User: What is the target, and where does the binder sit?

Reply: It is an alkyl sulfatase C-terminal domain-containing protein from Methanomicrobia. The largely helical site combines nonpolar and charged side chains, with contributions from loops and strands. All structures and binding outcomes here are computed, not measured.

User: The target sequence is MKITPGGFGAIDDHFVPFMPISDLLRIMAVRLNATKSLDKDMIVALSLTDMKNRAEPSDYSLHIRTGILEALPKEAETAEFTVATDSLVWKNLGLGKLDPHEAVEKGEVTITGGEPEAFYEFLGLFN

The starting design, a 65-residue minibinder, is SELENILRRYERQEEEESEFYYSFSSSSSSSSSNDYVYYFITIRAFIKKFLRENFRNVLKRYERR

Here is the predicted structure of the unmutated complex.
């Protein structure tokens, strides 16, 4: 089975619920377009709403800097905006399986501290 | 450098998660569970390979600027 940097969306859907968030965030780091993000320095807060009874943290700091995504399991101290969503929705977004416009329109993703357009632009940094 | 530290941090985090998954998966003997373990080992190998390649490519682009 071959996977390319932009082809992680070929992962079988029924395995996605079993993928840890840390793997998903590393996949997003692989998918980050270096040319589009080389001059970026921005932090986005991720808040996973379904993690209170799970082994993984619910809050992540997503720091894009010099073409690199650094995802840390901590509250972001300063962030351009916060994304609130459940982990399955986030995994489907990060794998390119779910349209972010549809997710926001359906209320599956909540953006606070910024506009949904900033969220779409953020996800547009990924291949 | 700081970029190298970020890469080492990602590699260490993957290593710790792999140990957790091996421990969790070894408590299951179903063939479906074995398929999940193989799937995630394969996926993580691709993640590690591409992350290192992307880091090196970013460094080269940054140094040329």
């Amino acid at each position: 089975m071959k996977i390319t940097p932009g082809g992680f969306g070929a992962i079988d859907d029924h395995f996605v619920p079993f993928m840890p968030i840390s793997d998903l965030l590393r996949i997003m780091a692989v998918r980050l377009n270096a040319t589009k993000s080389l001059d970026k320095d921005m932090i986005v807060a991720l808040s996973l709403t379904d993690m209170k009874n799970r082994a993984e943290p619910s809050d992540y700091s997503l720091h894009i800097r010099t073409g690199i995504l650094e995802a840390l399991p901590k509250e972001a101290e300063t962030a351009e905006f916060t994304v609130a969503t459940d982990s399955l929705v986030w995994k489907n977004l990060g794998l390119g399986k779910l349209d972010p416009h549809e997710a926001v329109e359906k209320g599956e993703v909540t953006i606070t501290g910024g506009e949904p357009e900033a969220f779409y632009e953020f996800l547009g940094l990924f291949n | 450098s700081e970029l190298e530290n970020i890469l080492r941090r990602y590699e260490r985090q993957e290593e710790e998660e792999s140990e957790f998954y091996y421990s969790f998966s070894s408590s299951s003997s179903s063939s479906s569970s074995n398929d999940y373990v193989y799937y995630f080992i394969t996926i993580r190998a691709f993640i590690k390979k591409f992350l290192r390649e992307n880091f090196r490519n970013v460094l080269k682009r940054y140094e040329r600027r």

Call the best design so far the template, and apply each change to that binder. What is the predicted binding consequence of F50W/L51M?

Reply: Decline. On the binder's second helix, F50 lies against target I3, T4, P5, F8 and V30, and L51 against target A29 and V30. The larger indole or the flexible methionine may fit this mostly nonpolar patch poorly, but the variant has no reliable placement to tell us.

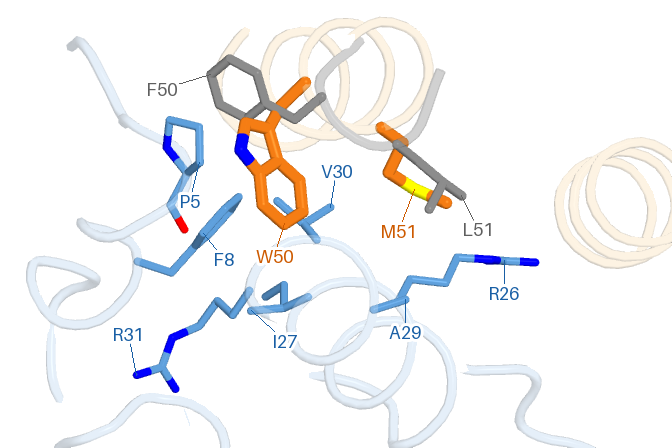
F50W/L51M laid onto the template's pose near target P5, F8, A29 and V30, with old side chains gray, new ones orange and target residues blue. In every panel, a dashed line is a polar contact in that particular model; the text goes by what most predictions agree on, which may be fewer bonds.

User: I'm curious whether E2I/F55M holds the target more firmly than the template does.

Reply: No, less firmly, by prediction. E2, on the first helix, forms a salt bridge with target R65, while F55 only grazes target I68. Isoleucine cannot pair with arginine, a plausible cost, though the variant's position is uncertain.

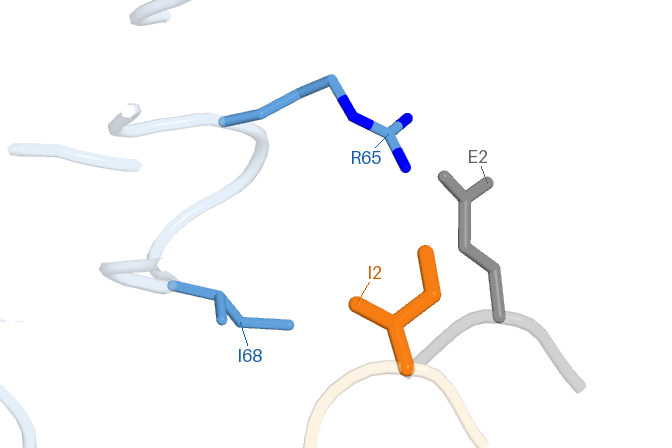
E2I beside target R65 and I68.

User: Is binding worse or better with E2I/Y36R?

Reply: Worse, as modelled. Besides removing that acid, it replaces a second-helix tyrosine nestled against target H14, F15 and F18. Arginine may suit these rings less well, but no dependable pose emerges and either change could be responsible.

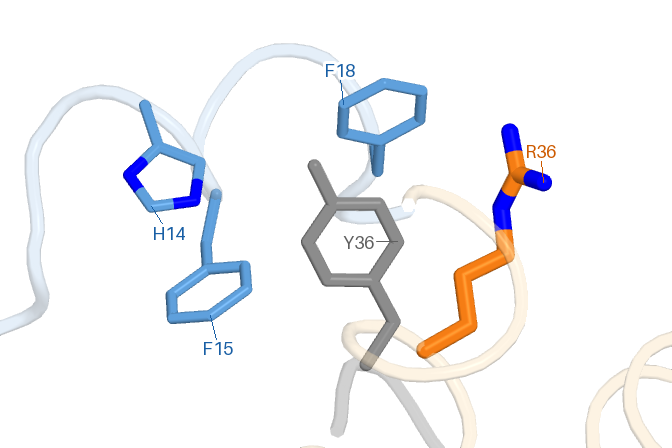
Y36R laid onto the template's pose near target H14, F15 and F18.

User: How does I47L alter recognition of the target?

Reply: Predicted recognition worsens. I47, midway along the second helix, meets target F8, R26 and I27. The variant cannot be placed with confidence, but leucine is similarly sized and nonpolar, so isoleucine's branching probably matters.

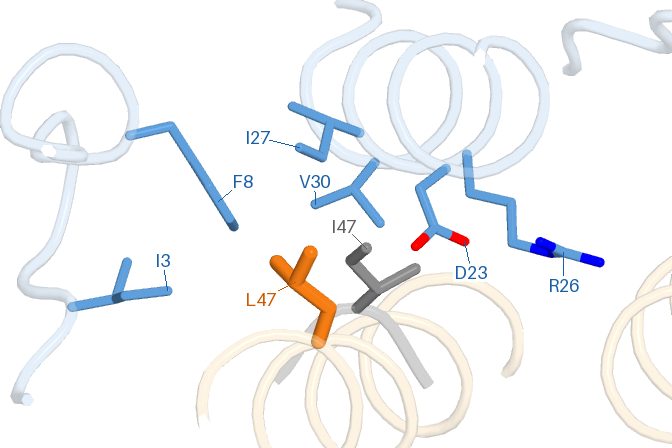
I47L among target F8, R26 and I27.

User: Give me a verdict on the expected effect of Y39V/V58Q on binding.

Reply: Decline. On the second helix, Y39 covers target M1, I11 and F15, and V58 rests against target G67 and I68. Shrinking one and making the other polar could each cost hydrophobic contact, though the new arrangement is unresolved.

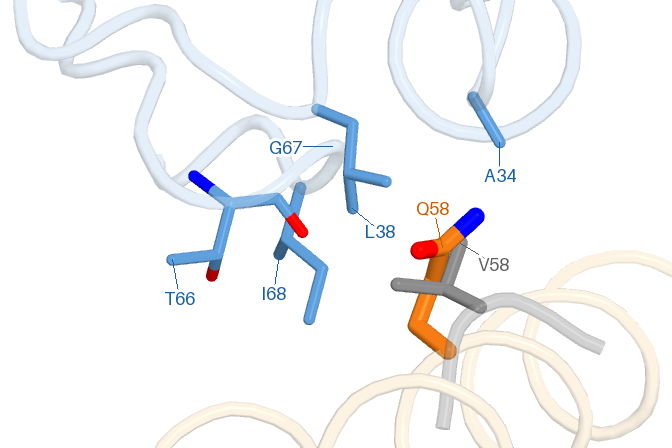
V58Q near target G67 and I68.

User: Does R12Q/F50V leave the target more firmly bound?

Reply: No, less firmly in the prediction. Binder R12 has no persistent target contact, whereas valine would shorten F50's reach toward target P5 and F8. Without a trustworthy pose, though, the loss cannot be pinned on either change.

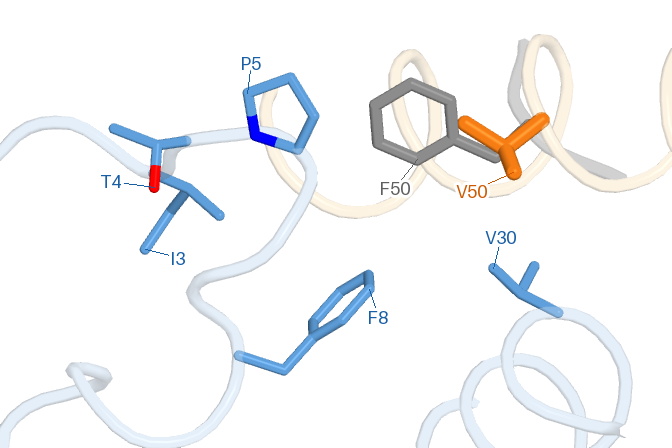
F50V near target I3, P5, F8 and V30.

User: Is E2Q/Y62H worse or better for binding?

Reply: Worse, as computed. Glutamine keeps E2's shape but lacks the charge that complements target R65. Y62, late in the second helix, only brushes target T66. The missing charge is a reasonable suspect, although this complex is also poorly defined.

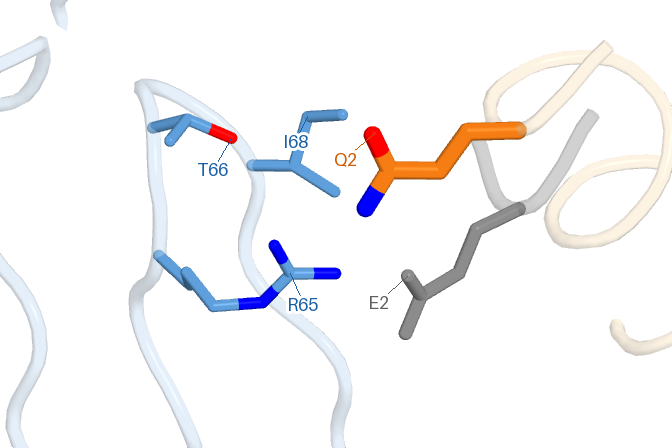
E2Q beside target R65, T66 and I68.

User: What does Q13F do to recognition?

Reply: Modelled recognition worsens. Q13, on the first helix, leans against target R26. A rigid ring may suit that charged neighborhood less than a flexible amide, but there is no credible pose to check.

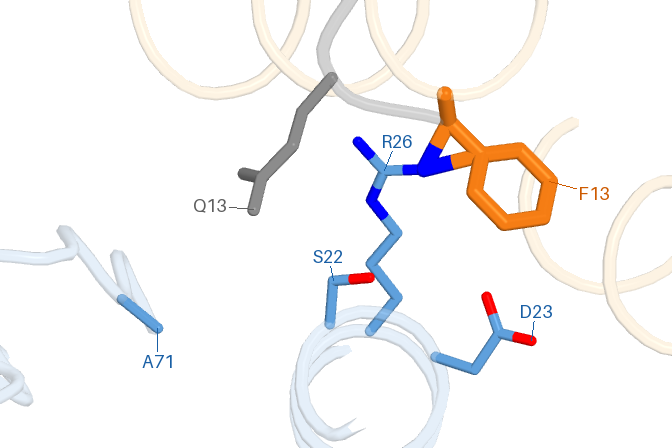
Q13F near target S22, D23 and R26.

User: Sum up the predicted binding consequence of R61L.

Reply: Improvement. R61, late in the second helix, hydrogen-bonds to target T35. Leucine instead settles against target A34 and L38, suggesting that this spot rewards nonpolar contact. Elsewhere, binder L3 reaches target I68 and binder E17 pairs with target R26. R61L enters the template.

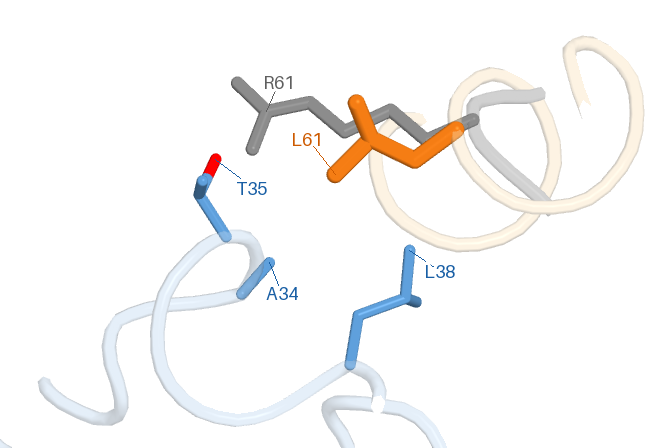
R61L beside target A34, T35 and L38.

User: Would Y10D/Y39F grip the target more firmly than this template?

Reply: Yes, more firmly, the prediction says. On the first helix, Y10 touches target R26 and A29 and hydrogen-bonds to the backbone of target L69 and A71. Aspartate trades that reach for a salt bridge with R26. F39 loses tyrosine's hydrogen bond to the target D12 backbone but still covers target M1, I11 and F15. The charge pair may drive the gain, though neither change is isolated. Both carry forward.

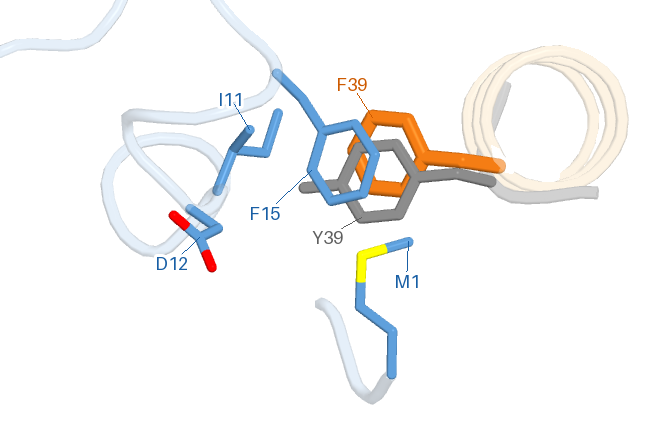
Y39F near target M1, I11, D12 and F15.

User: Is binding worse or better with E2Q/D10G?

Reply: Far worse, as predicted, with no convincing placement. The variant removes the acids that pair with target R65 and R26, and glycine may also loosen the first helix.

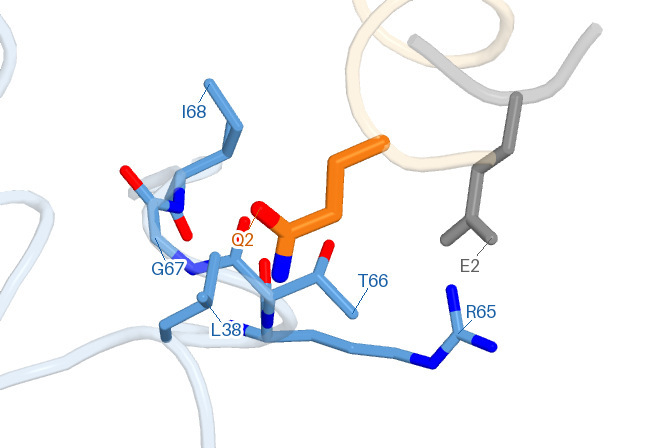
E2Q laid onto the template's pose near target R65 and I68.

User: How does N54H affect recognition?

Reply: Predicted recognition improves. In this template, N54 on the second helix only skims target A29 and V30. Histidine contacts target L32 and A34 and hydrogen-bonds to the backbone of target G67. Its compact polar ring apparently bridges these parts of the site, even though binder E17 loses its salt bridge with target R26. The template takes N54H.

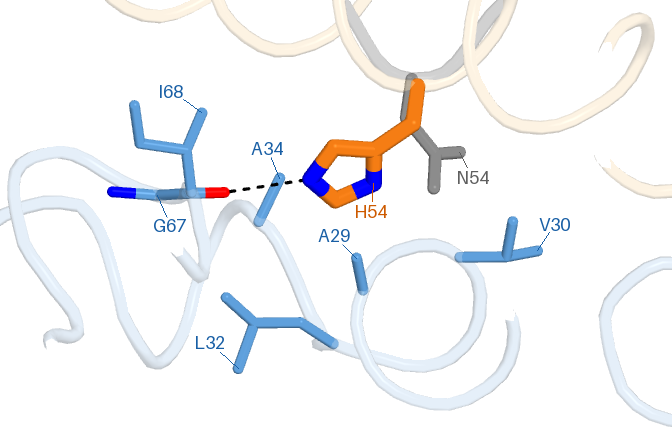
N54H among target L32, A34 and G67.

User: What is D35E/I43L expected to do for binding?

Reply: Improvement. Both sit on the second helix. Position 35 stays marginal, near target H14 and F15, while position 43 shifts from target I3 and I11 to F8 and I27. Leucine may fit that hydrophobic patch better, though the credit cannot be separated. Both are kept.

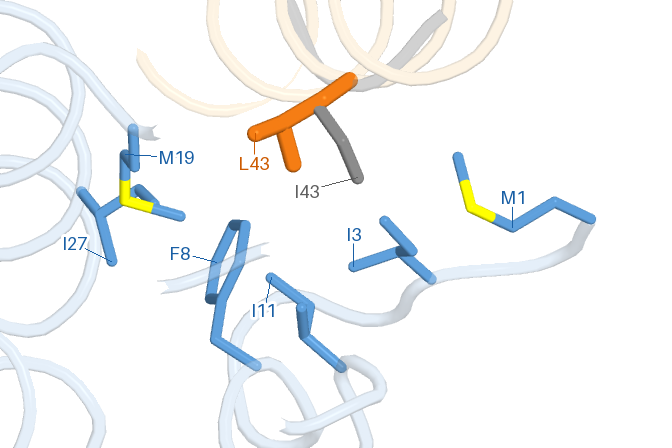
I43L among target I3, F8, I11 and I27.

User: I'd like to know whether H54Y binds the target more firmly.

Reply: No, far less firmly, as modelled. Tyrosine retains histidine's contacts and adds a hydrogen bond to the target L32 backbone, while binder L43 loses target I27. The contacts do not explain so large a drop; perhaps the longer side chain disturbs how the helix sits.

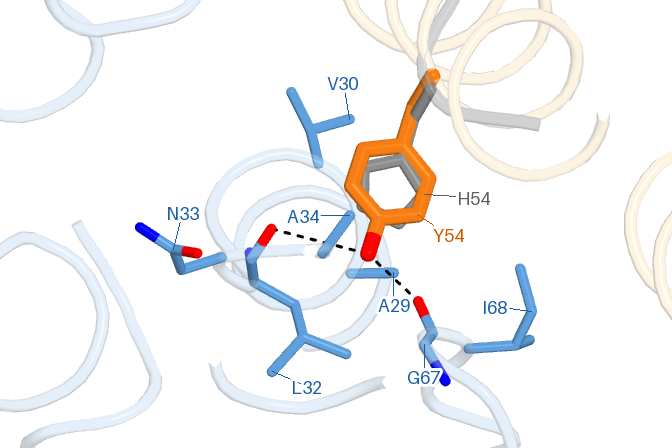
H54Y near target L32, A34 and G67.

User: Does E14D/I47A make binding worse or better?

Reply: Worse, by computation. Shortening E14 on the first helix leaves it scarcely reaching target R26. A47 keeps R26 but loses target F8 and I27. Binder L43 picks up target I3 and I11, apparently too little to compensate for the lost packing.

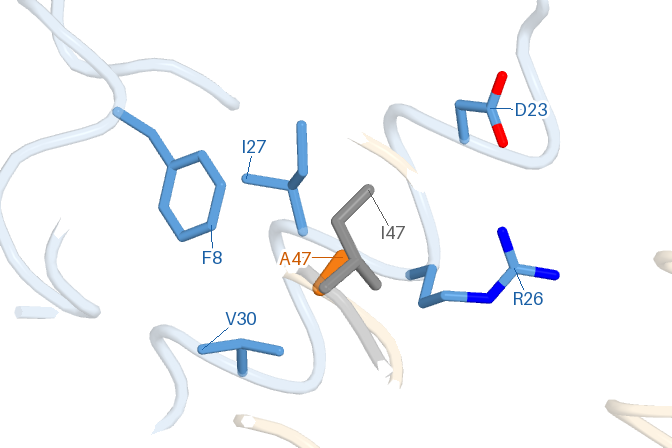
I47A near target F8, R26 and I27.

User: How does recognition respond to I6L/Y62L?

Reply: It improves in the prediction. On the first helix, I6 hardly reaches target I68 and E70, whereas leucine rests against E70. Y62 has no lasting contact in this template, but L62 meets target L38 and T66, plausibly extending the nonpolar contact beside binder L61. Both changes join the template.

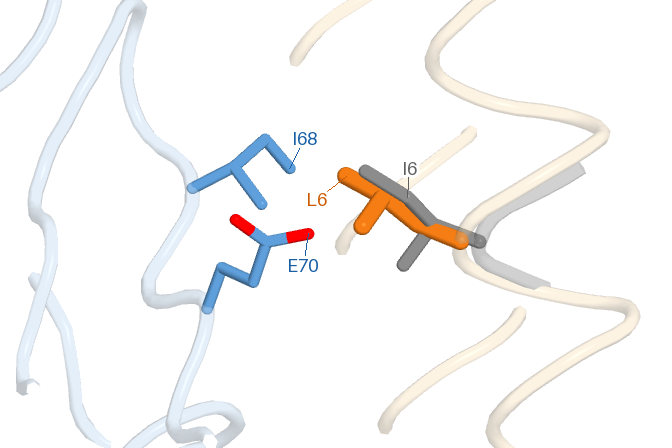
I6L beside target I68 and E70.

User: What verdict describes the predicted binding effect of F40L/F50A?

Reply: None. On the second helix, F40 touches target F15, F18 and M19, while leucine keeps F18 and adds P20. Of F50's target partners, alanine retains only V30. Binder L43 and F46 gain target M19 and F8 respectively, and binder E35 hydrogen-bonds to target H14, which may offset the losses. The template stays as it is.

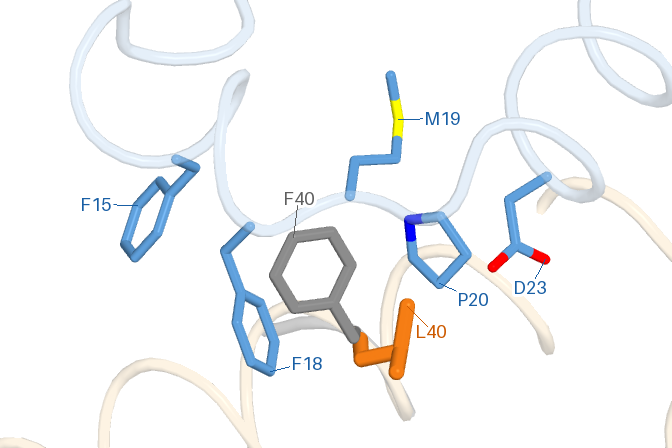
F40L near target F15, F18, M19 and P20.

User: Which design is best overall, and what does this target want?

Reply: The best carries I6L/Y10D/D35E/Y39F/I43L/N54H/R61L/Y62L and is predicted to bind far better than the start, with a confidently modelled interface.

Its sequence is SELENLLRRDERQEEEESEFYYSFSSSSSSSSSNEYVYFFITLRAFIKKFLREHFRNVLKLLERR

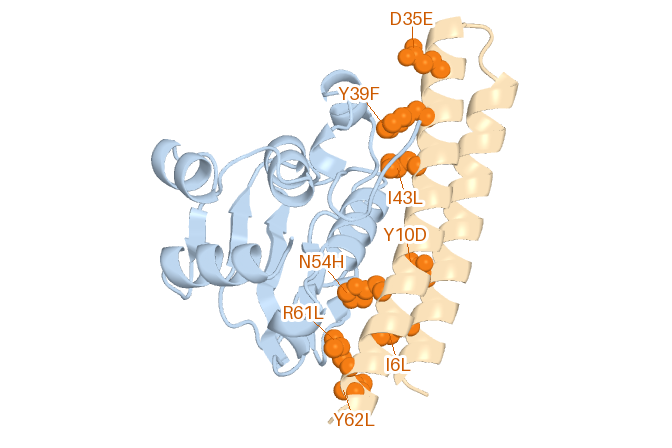
The whole final complex, with the target pale blue, the binder pale orange and side chains that differ from the start as orange spheres.

The predictions favor a long, mostly nonpolar face on the binder's second helix. Aromatic Y36 and F39 meet the region around target F15, L43 and I47 cover target F8 and I27, and leucines at 61 and 62 meet target L38. Position 54 favors histidine, which reaches the target G67 backbone. Binder F40 and F50 make broad contacts, yet shrinking them together to leucine and alanine is tolerated.

On the first helix, the favored design has acids at 2 and 10, facing target R65 and R26, with L6 and R9 against target E70. The evidence for those acids comes only from paired changes.

The predictions argue against leucine at 47, phenylalanine at 13 and especially tyrosine at 54, and more tentatively against shortening I47 or removing those acids. Additional contacts alone do not guarantee better predicted binding.